# Fitting a nanobody to a helical patch on PrsL

The site considered here on *Streptomyces* PrsL poses a problem of mixed chemistry. Its helices present alanine, leucine and isoleucine side chains, bordered by charged residues, a proline-containing loop and exposed backbone. Covering nonpolar surface is generally favorable, but polar groups that lose their water need new partners. All structures and binding effects described here are predicted by computation, and none has been measured in a laboratory.

PrsL target sequence: MRIADARHFATEYLARSQRGRRSPLPESASEAVHLVVSELITNSVKYGADPIELTLSLADDTVTVTVRDGDTTLPAPKPADPARVGQHGLEIVAALSQAVDVRREPSGKRITARIALD

Starting nanobody sequence: QVQLVESGGGLVQPGRSLRLSCAASGYTISSELVAWYRQAPGKQRELVASILGSRITRYADSVKGRFTISRDNGKNTVYLQMNSLKPEDTAVYYCNVLLDDYWGQGTQVTVSS

Co-folded model of the target and the binder:
């Protein structure tokens, strides 16, 4: 899966979700979802393994972003470190998410981020 | 040229309040993802609160209900209102713009009787 395809999928998902709403989703909500999708997919591309799968769901003004990949090695979110450059993706996910769950599965791992849009 | 300056830290008694400010110069933070981190002696730096835009906010479980992050785009500043302070909130507090990885120098908060 390419990052650009994942972002396009998220854009179309959010657009479809907007159609049932009385007010539009805030632009910052869309930005948060795109950032989380980009960082999780980048993590799986760089440090995980194929196959990579993206799932989105929206309920009660919470978007759930789930990325699965074929590598059973679990990452841990790390505290931000001013001396470290270029390894802050999961820190960004944690900063945008109400909850982040990392779980090993029989054939890989699953990372789930819950993003409150309100 | 880019500078983030934290201020508002100090020594306070338990139960009191402080408001931290993160003022930016050379950089517009009005819509950016900005976070407050803290680091207590001997511990790793941890996320306290974050804000994206005006409505997407996150808080560590240890501060929910007591701390509020906000922004004033007219002043190019992000705030952390800290109520009901406890000794375990003692730390250096840092402001961070996550996407561009800009950090302030930190401001000390000490909660002690």

Residues are numbered sequentially along each chain, without an antibody numbering scheme. Each variant is made from the template, the best design so far, and compared with it.

## Gly53Ser/Ile56Tyr/Leu99Val

Gly53Ser and Ile56Tyr in the nanobody's CDR2 loop, together with Leu99Val in CDR3, come out ahead of the starting design in the prediction. This variant becomes the template.

Ile56 rests against the target's Ser28 and Ala29. Tyr56 keeps these contacts, reaches Ala32, Leu96 and Ile115, and hydrogen-bonds to the target backbone at Leu96 and Ala116. A ring tipped with a hydroxyl suits such a mixed surface. Ser53 trades glycine's faint contact with target Ser28 for a hydrogen bond to Glu31. Val99 only grazes target His88 and Ile92, whereas leucine lies against Leu35 and Ile92. Because the mutations arrive together, none can be credited individually.

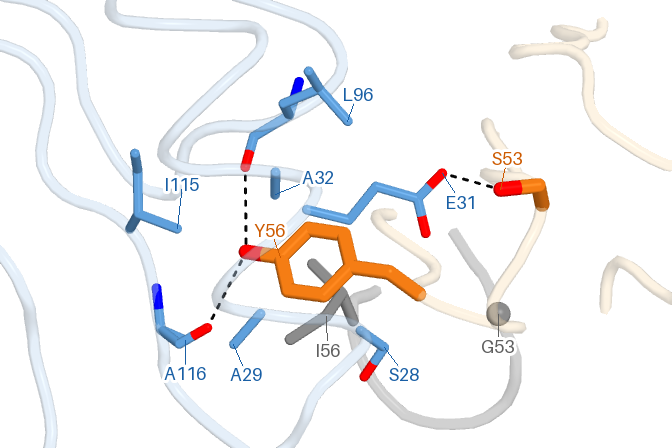
Ile56Tyr and Gly53Ser, with old side chains gray, new ones orange, and target residues including Glu31, Ala32, Leu96 and Ala116 blue. Throughout, dashed lines are the polar contacts of just the one model drawn; the text counts only contacts that most of the models share.

## Leu52Ala

Leu52Ala, in CDR2, scores far below the template. Leu52 bridges target helices, touching Glu31 and Ala32 on one and Leu96 on another. With alanine, the calculation cannot place the nanobody reliably, so there are no new contacts to inspect. A methyl group is probably too short to fill the space.

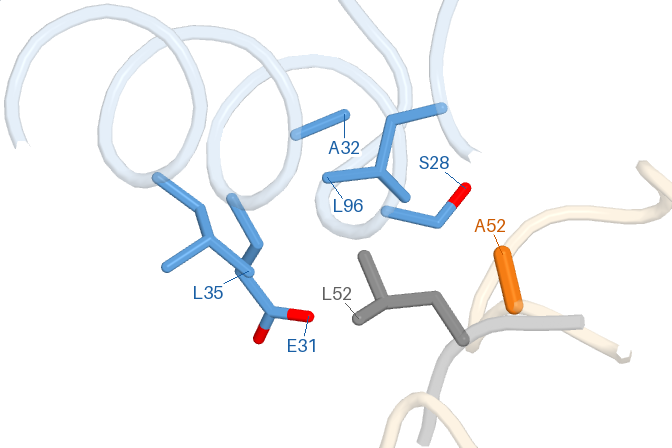
Leu52Ala beside target Glu31, Ala32, Leu35 and Leu96.

## Arg58Gly

Predicted affinity is much lower with Arg58Gly in CDR2. The template's arginine leans on target Leu96, while the glycine variant has no dependable binding geometry. Glycine both removes the side chain and loosens the backbone, and either effect could contribute.

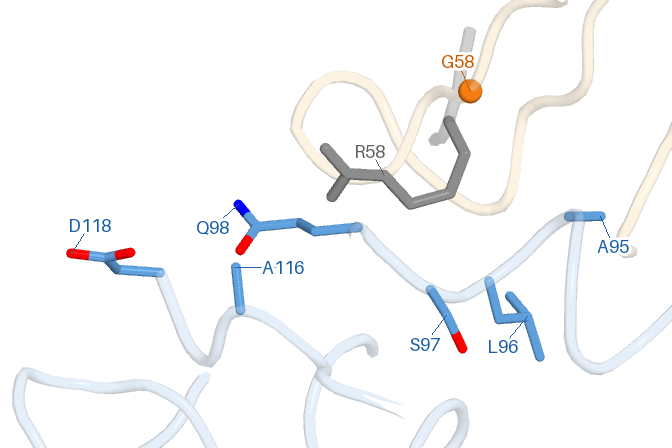
Arg58Gly with target Leu96, Ser97, Gln98 and Asp118.

## Leu33Gln

The calculation strongly disfavors Leu33Gln in CDR1. Leu33 sits against the target's Ile92 and Leu96, and no clear bound arrangement emerges once it is replaced. Glutamine is of broadly similar size, which suggests that the trouble lies in pressing a polar amide against hydrocarbon.

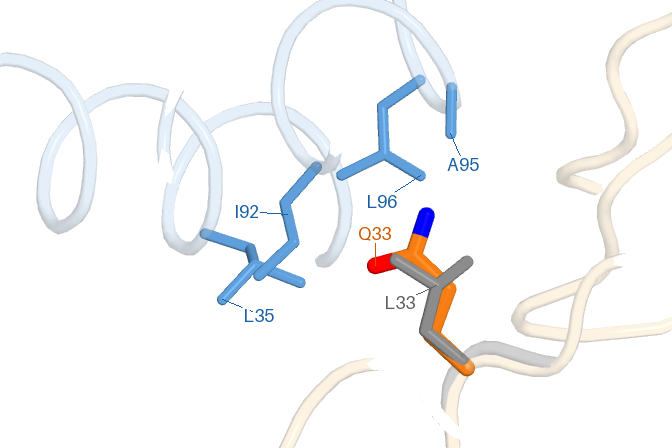
Leu33Gln, overlaid on the template's pose, near target Ile92 and Leu96.

## Leu33Val/Ser50Val/Ser53Tyr

Combining Leu33Val in CDR1 with Ser50Val and Ser53Tyr in CDR2 puts the variant far behind in the prediction. In the template, Leu33 meets target Ile92 and Leu96, Ser50 hydrogen-bonds to the backbone of target Ala95, and Ser53 bonds to target Glu31. The variant's placement is uncertain. Shorter reach at 33, a missing hydroxyl at 50 and added bulk at 53 are all possible causes.

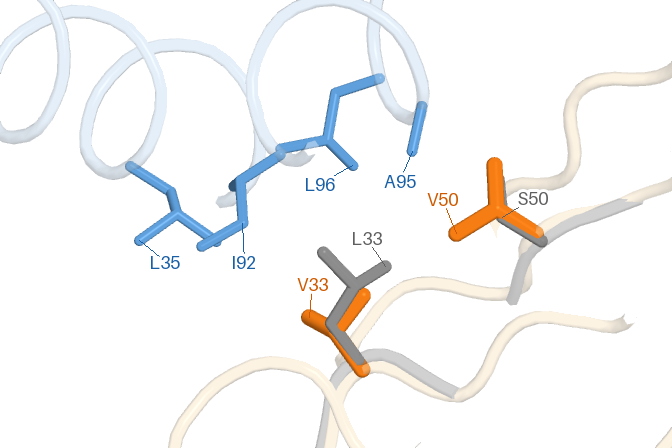
Leu33Val and Ser50Val, superimposed on the template's pose, with target Ile92, Ala95 and Leu96.

## Tyr56Arg

Tyr56Arg in CDR2 is expected to hurt binding greatly. Tyrosine covers target residues including Ala29, Ala32 and Leu96 while bonding to the backbone of Leu96 and Ala116. Arginine yields no trustworthy model of the complex. Although it can donate hydrogen bonds, its flexible, charged side chain is presumably a poor substitute for a rigid ring here.

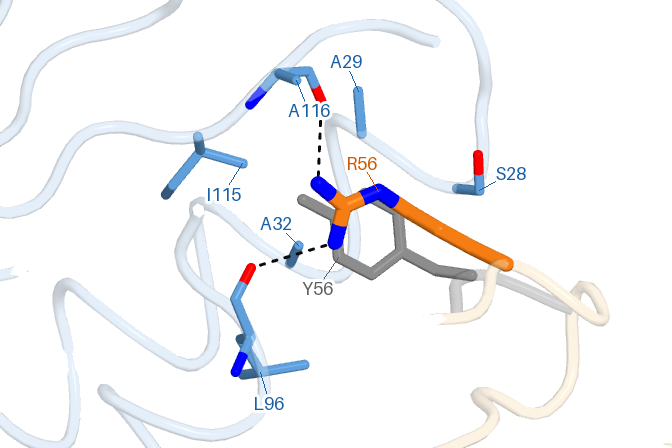
Tyr56Arg among target Ser28, Ala29, Ala32, Leu96, Ile115 and Ala116.

## Arg58Phe

With Arg58Phe in CDR2, the design scores far below the template. Phenylalanine might seem a natural replacement for an arginine that touches target Leu96, yet the binding mode is left unresolved. Taken with the glycine result, this suggests that arginine's shape or charge matters, though its contact with leucine does not explain why.

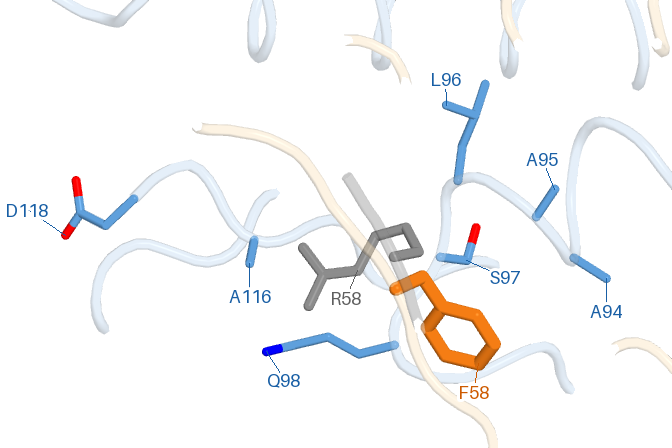
Arg58Phe near target Ala95, Leu96, Gln98 and Asp118.

## Leu52Asn

The CDR2 mutation Leu52Asn lowers predicted affinity sharply. Asparagine branches much as leucine does, but no convincing complex replaces the one in which Leu52 meets target Glu31, Ala32 and Leu96. A similar outline is apparently insufficient without a nonpolar surface.

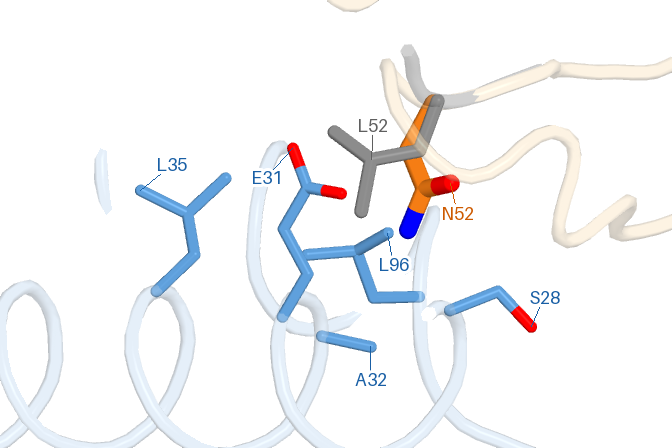
Leu52Asn, placed in the template's pose, beside target Glu31, Ala32 and Leu96.

## Leu52Gln

Leu52Gln comes out far behind in the prediction. Glutamine offers more reach than asparagine toward the target's Glu31, Ala32 and Leu96, but the nanobody again lacks a well-defined position. The alanine and amide variants together point to a need for both volume and hydrophobicity.

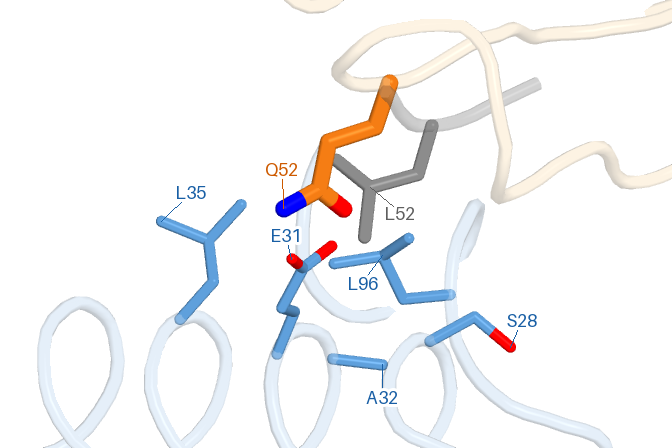
Leu52Gln with target Glu31, Ala32, Leu35 and Leu96.

## Leu33Glu

Leu33Glu in CDR1 is heavily disfavored by the calculation. It puts a carboxylate where leucine touches target Ile92 and Leu96, and the resulting complex is too uncertain to interpret. Burying an unpaired charge is costly, so this outcome fits the nonpolar preference inferred from glutamine.

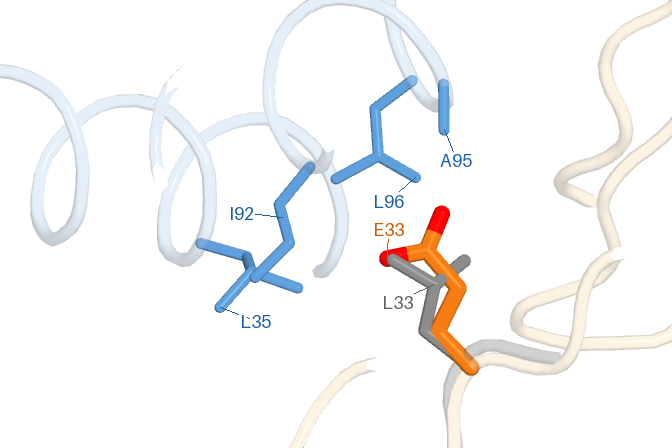
Leu33Glu, overlaid on the template's pose, with target Leu35, Ile92 and Leu96.

## Ser50Trp

For Ser50Trp in CDR2, predicted affinity is far lower. Serine fits against target Ala95 and hydrogen-bonds to its backbone, whereas the tryptophan variant finds no reliable fit. The large indole probably crowds this close approach, besides removing the hydroxyl.

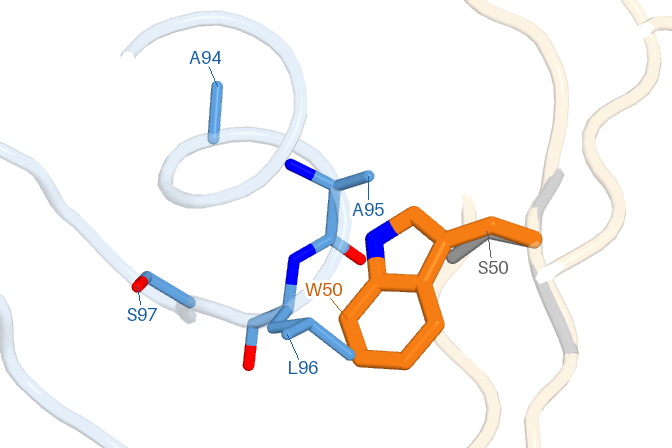
Ser50Trp, superimposed on the template's pose, beside target Ala94, Ala95, Leu96 and Ser97.

## Ser54His

Ser54His in CDR2 scores about level with the template and is not carried forward. Ser54 touches target Ser28 and hydrogen-bonds to Glu31, while histidine makes no lasting contact. The lost bond seems to be worth little, perhaps because water readily takes its place.

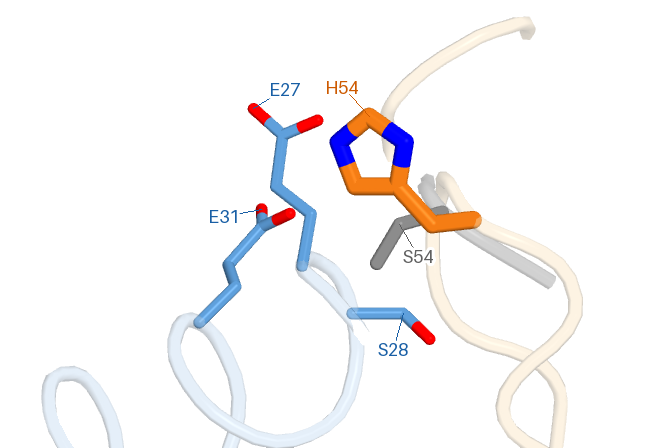
Ser54His near target Glu27, Ser28 and Glu31.

## Leu98His

In CDR3, Leu98His is expected to hurt severely. Leu98 lays its side chain against target Ile92 and uses its backbone to hydrogen-bond to target His88. Histidine could in principle keep that bond, but the variant cannot be positioned with confidence. Its flat, polar ring is likely a poorer partner for isoleucine.

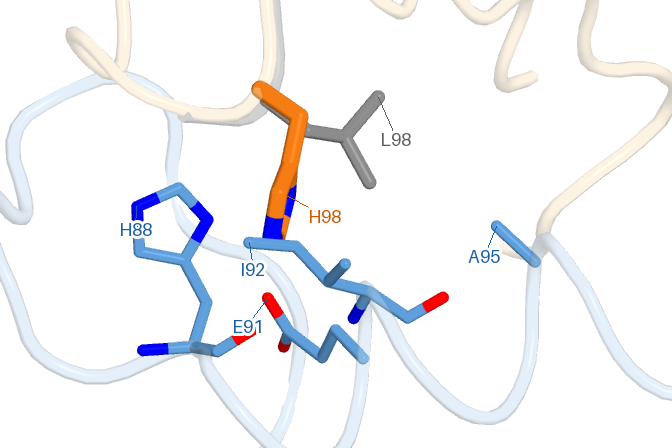
Leu98His, placed in the template's pose, with target His88, Glu91 and Ile92.

## Arg55Ser

Arg55Ser in CDR2 scores above the template and is carried forward, joining Gly53Ser/Ile56Tyr/Leu99Val. Neither arginine nor serine holds a steady contact with PrsL here, and elsewhere the nanobody's framework Arg45 loses its contact with target Ala80. The contacts do not explain the gain.

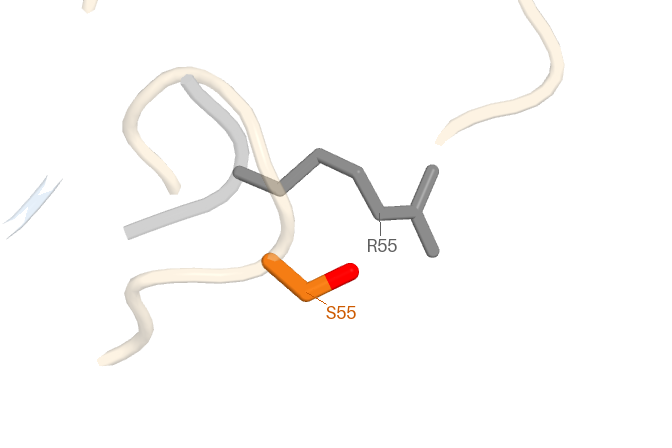
Arg55Ser, with no target residue close enough to be drawn.

## Leu52Pro/Tyr56Arg/Arg58Leu

The CDR2 combination Leu52Pro/Tyr56Arg/Arg58Leu falls far behind the new template in the prediction. Each replaced residue touches target Leu96, and the variant has no credible bound orientation. Tyr56Arg is already disfavored alone on the previous template, and proline may distort the backbone, but the separate effects of Pro52 and Leu58 remain unknown.

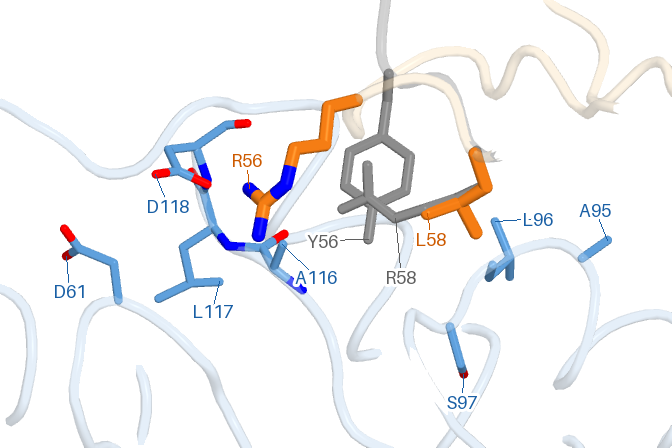
Tyr56Arg and Arg58Leu, overlaid on the template's pose, near target Leu96, Ser97 and Ala116.

## Ser50Met/Leu52Tyr/Ser53Thr

Predicted affinity is much lower for Ser50Met/Leu52Tyr/Ser53Thr, all in CDR2. Met50 touches target Ala95 and Leu96 but lacks serine's hydrogen bond to the Ala95 backbone. Tyr52 adds target Leu35 to leucine's contacts, and Thr53 sits more firmly against target Ser28 and Glu31. The framework's Tyr37 and Trp103 also gain contact with target Ala80.

More contact therefore need not mean a better design. The lost hydrogen bond or crowding by larger side chains may be responsible, and this variant cannot distinguish them.

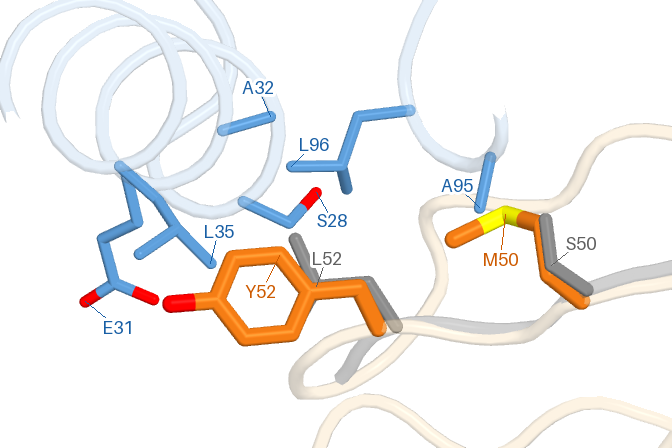
Leu52Tyr and Ser50Met among target Glu31, Ala32, Leu35, Ala95 and Leu96.

## Ser53Gly

Ser53Gly, which restores the starting residue in CDR2, is favored by the calculation and enters the template. By this stage Ser53 only brushes target Ser28 and Glu31, without its earlier hydrogen bond, and glycine just grazes Ser28. Elsewhere, the nanobody's Leu52 gains target Leu35, and its Tyr37 and Trp103 gain target Ala80.

Glycine may let the loop settle more comfortably. The result also shows that a mutation inherited from a favored combination need not be useful itself.

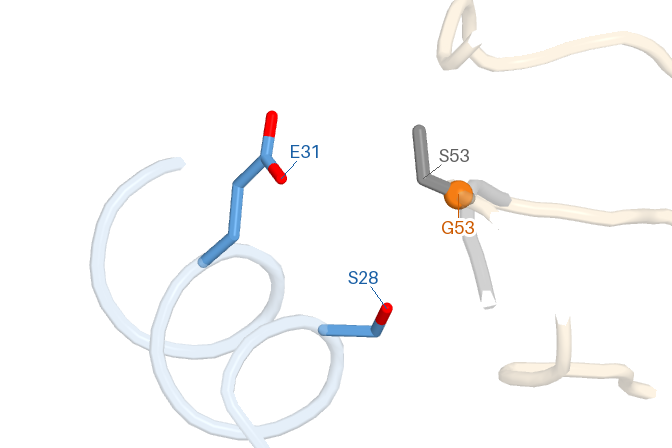
Ser53Gly beside target Ser28 and Glu31.

## Ser54Asn

Ser54Asn in CDR2 leaves predicted affinity about the same, so the template keeps serine. In this background neither residue maintains contact with PrsL. As with histidine, the position appears to contribute little.

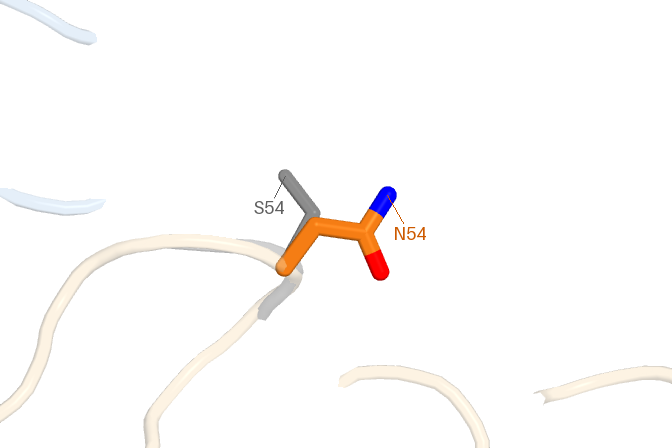
Ser54Asn, with no target residue near enough to show.

## The resulting design: Arg55Ser/Ile56Tyr/Leu99Val

The best design overall carries Arg55Ser/Ile56Tyr/Leu99Val, with position 53 back at glycine. It comes out far ahead of the starting nanobody in the prediction, and its interface is modelled with moderate confidence.

Final nanobody sequence: QVQLVESGGGLVQPGRSLRLSCAASGYTISSELVAWYRQAPGKQRELVASILGSSYTRYADSVKGRFTISRDNGKNTVYLQMNSLKPEDTAVYYCNVLVDDYWGQGTQVTVSS

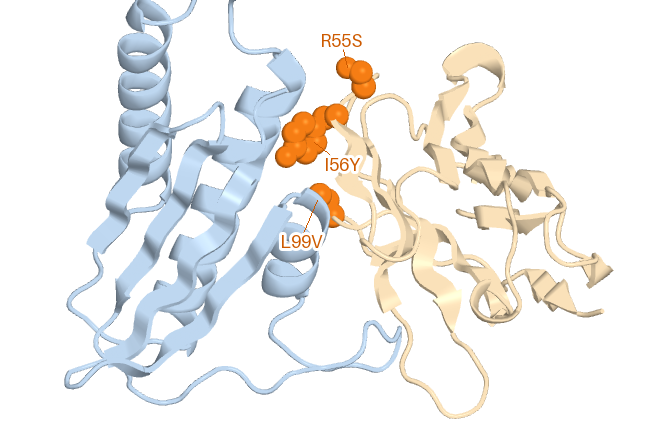
The whole final complex, with PrsL pale blue, the nanobody pale orange, and side chains that differ from the start as orange spheres.

## What PrsL wants from a binder

The predictions favor a nonpolar center, with leucines at nanobody positions 33, 52 and 98 covering the target's Ala32, Leu35, Ile92 and Leu96. Beside it, they favor side chains that hydrogen-bond to the target backbone: a small serine at 50 for Ala95, and a tyrosine at 56 for Leu96 and Ala116. Arginine is preferred at 58, next to target Leu96 and Gln98, for less obvious reasons.

Other modelled contacts are untested by mutation. The framework's Tyr37, Gln44 and Trp103 meet the target loop from Pro79 to Pro82, its Leu47 touches target Ala95, and Asp101 in CDR3 forms a salt bridge with target Arg84.

At the edge of the interface, the calculation prefers glycine to serine at nanobody position 53 and serine to arginine at 55, and it accepts serine, histidine or asparagine at 54. Valine at 99 is retained, but its own effect is never isolated. The predictions argue against polar or charged replacements for the central leucines, a shortened side chain at 52, bulk at 50, arginine at 56, and glycine or phenylalanine at 58.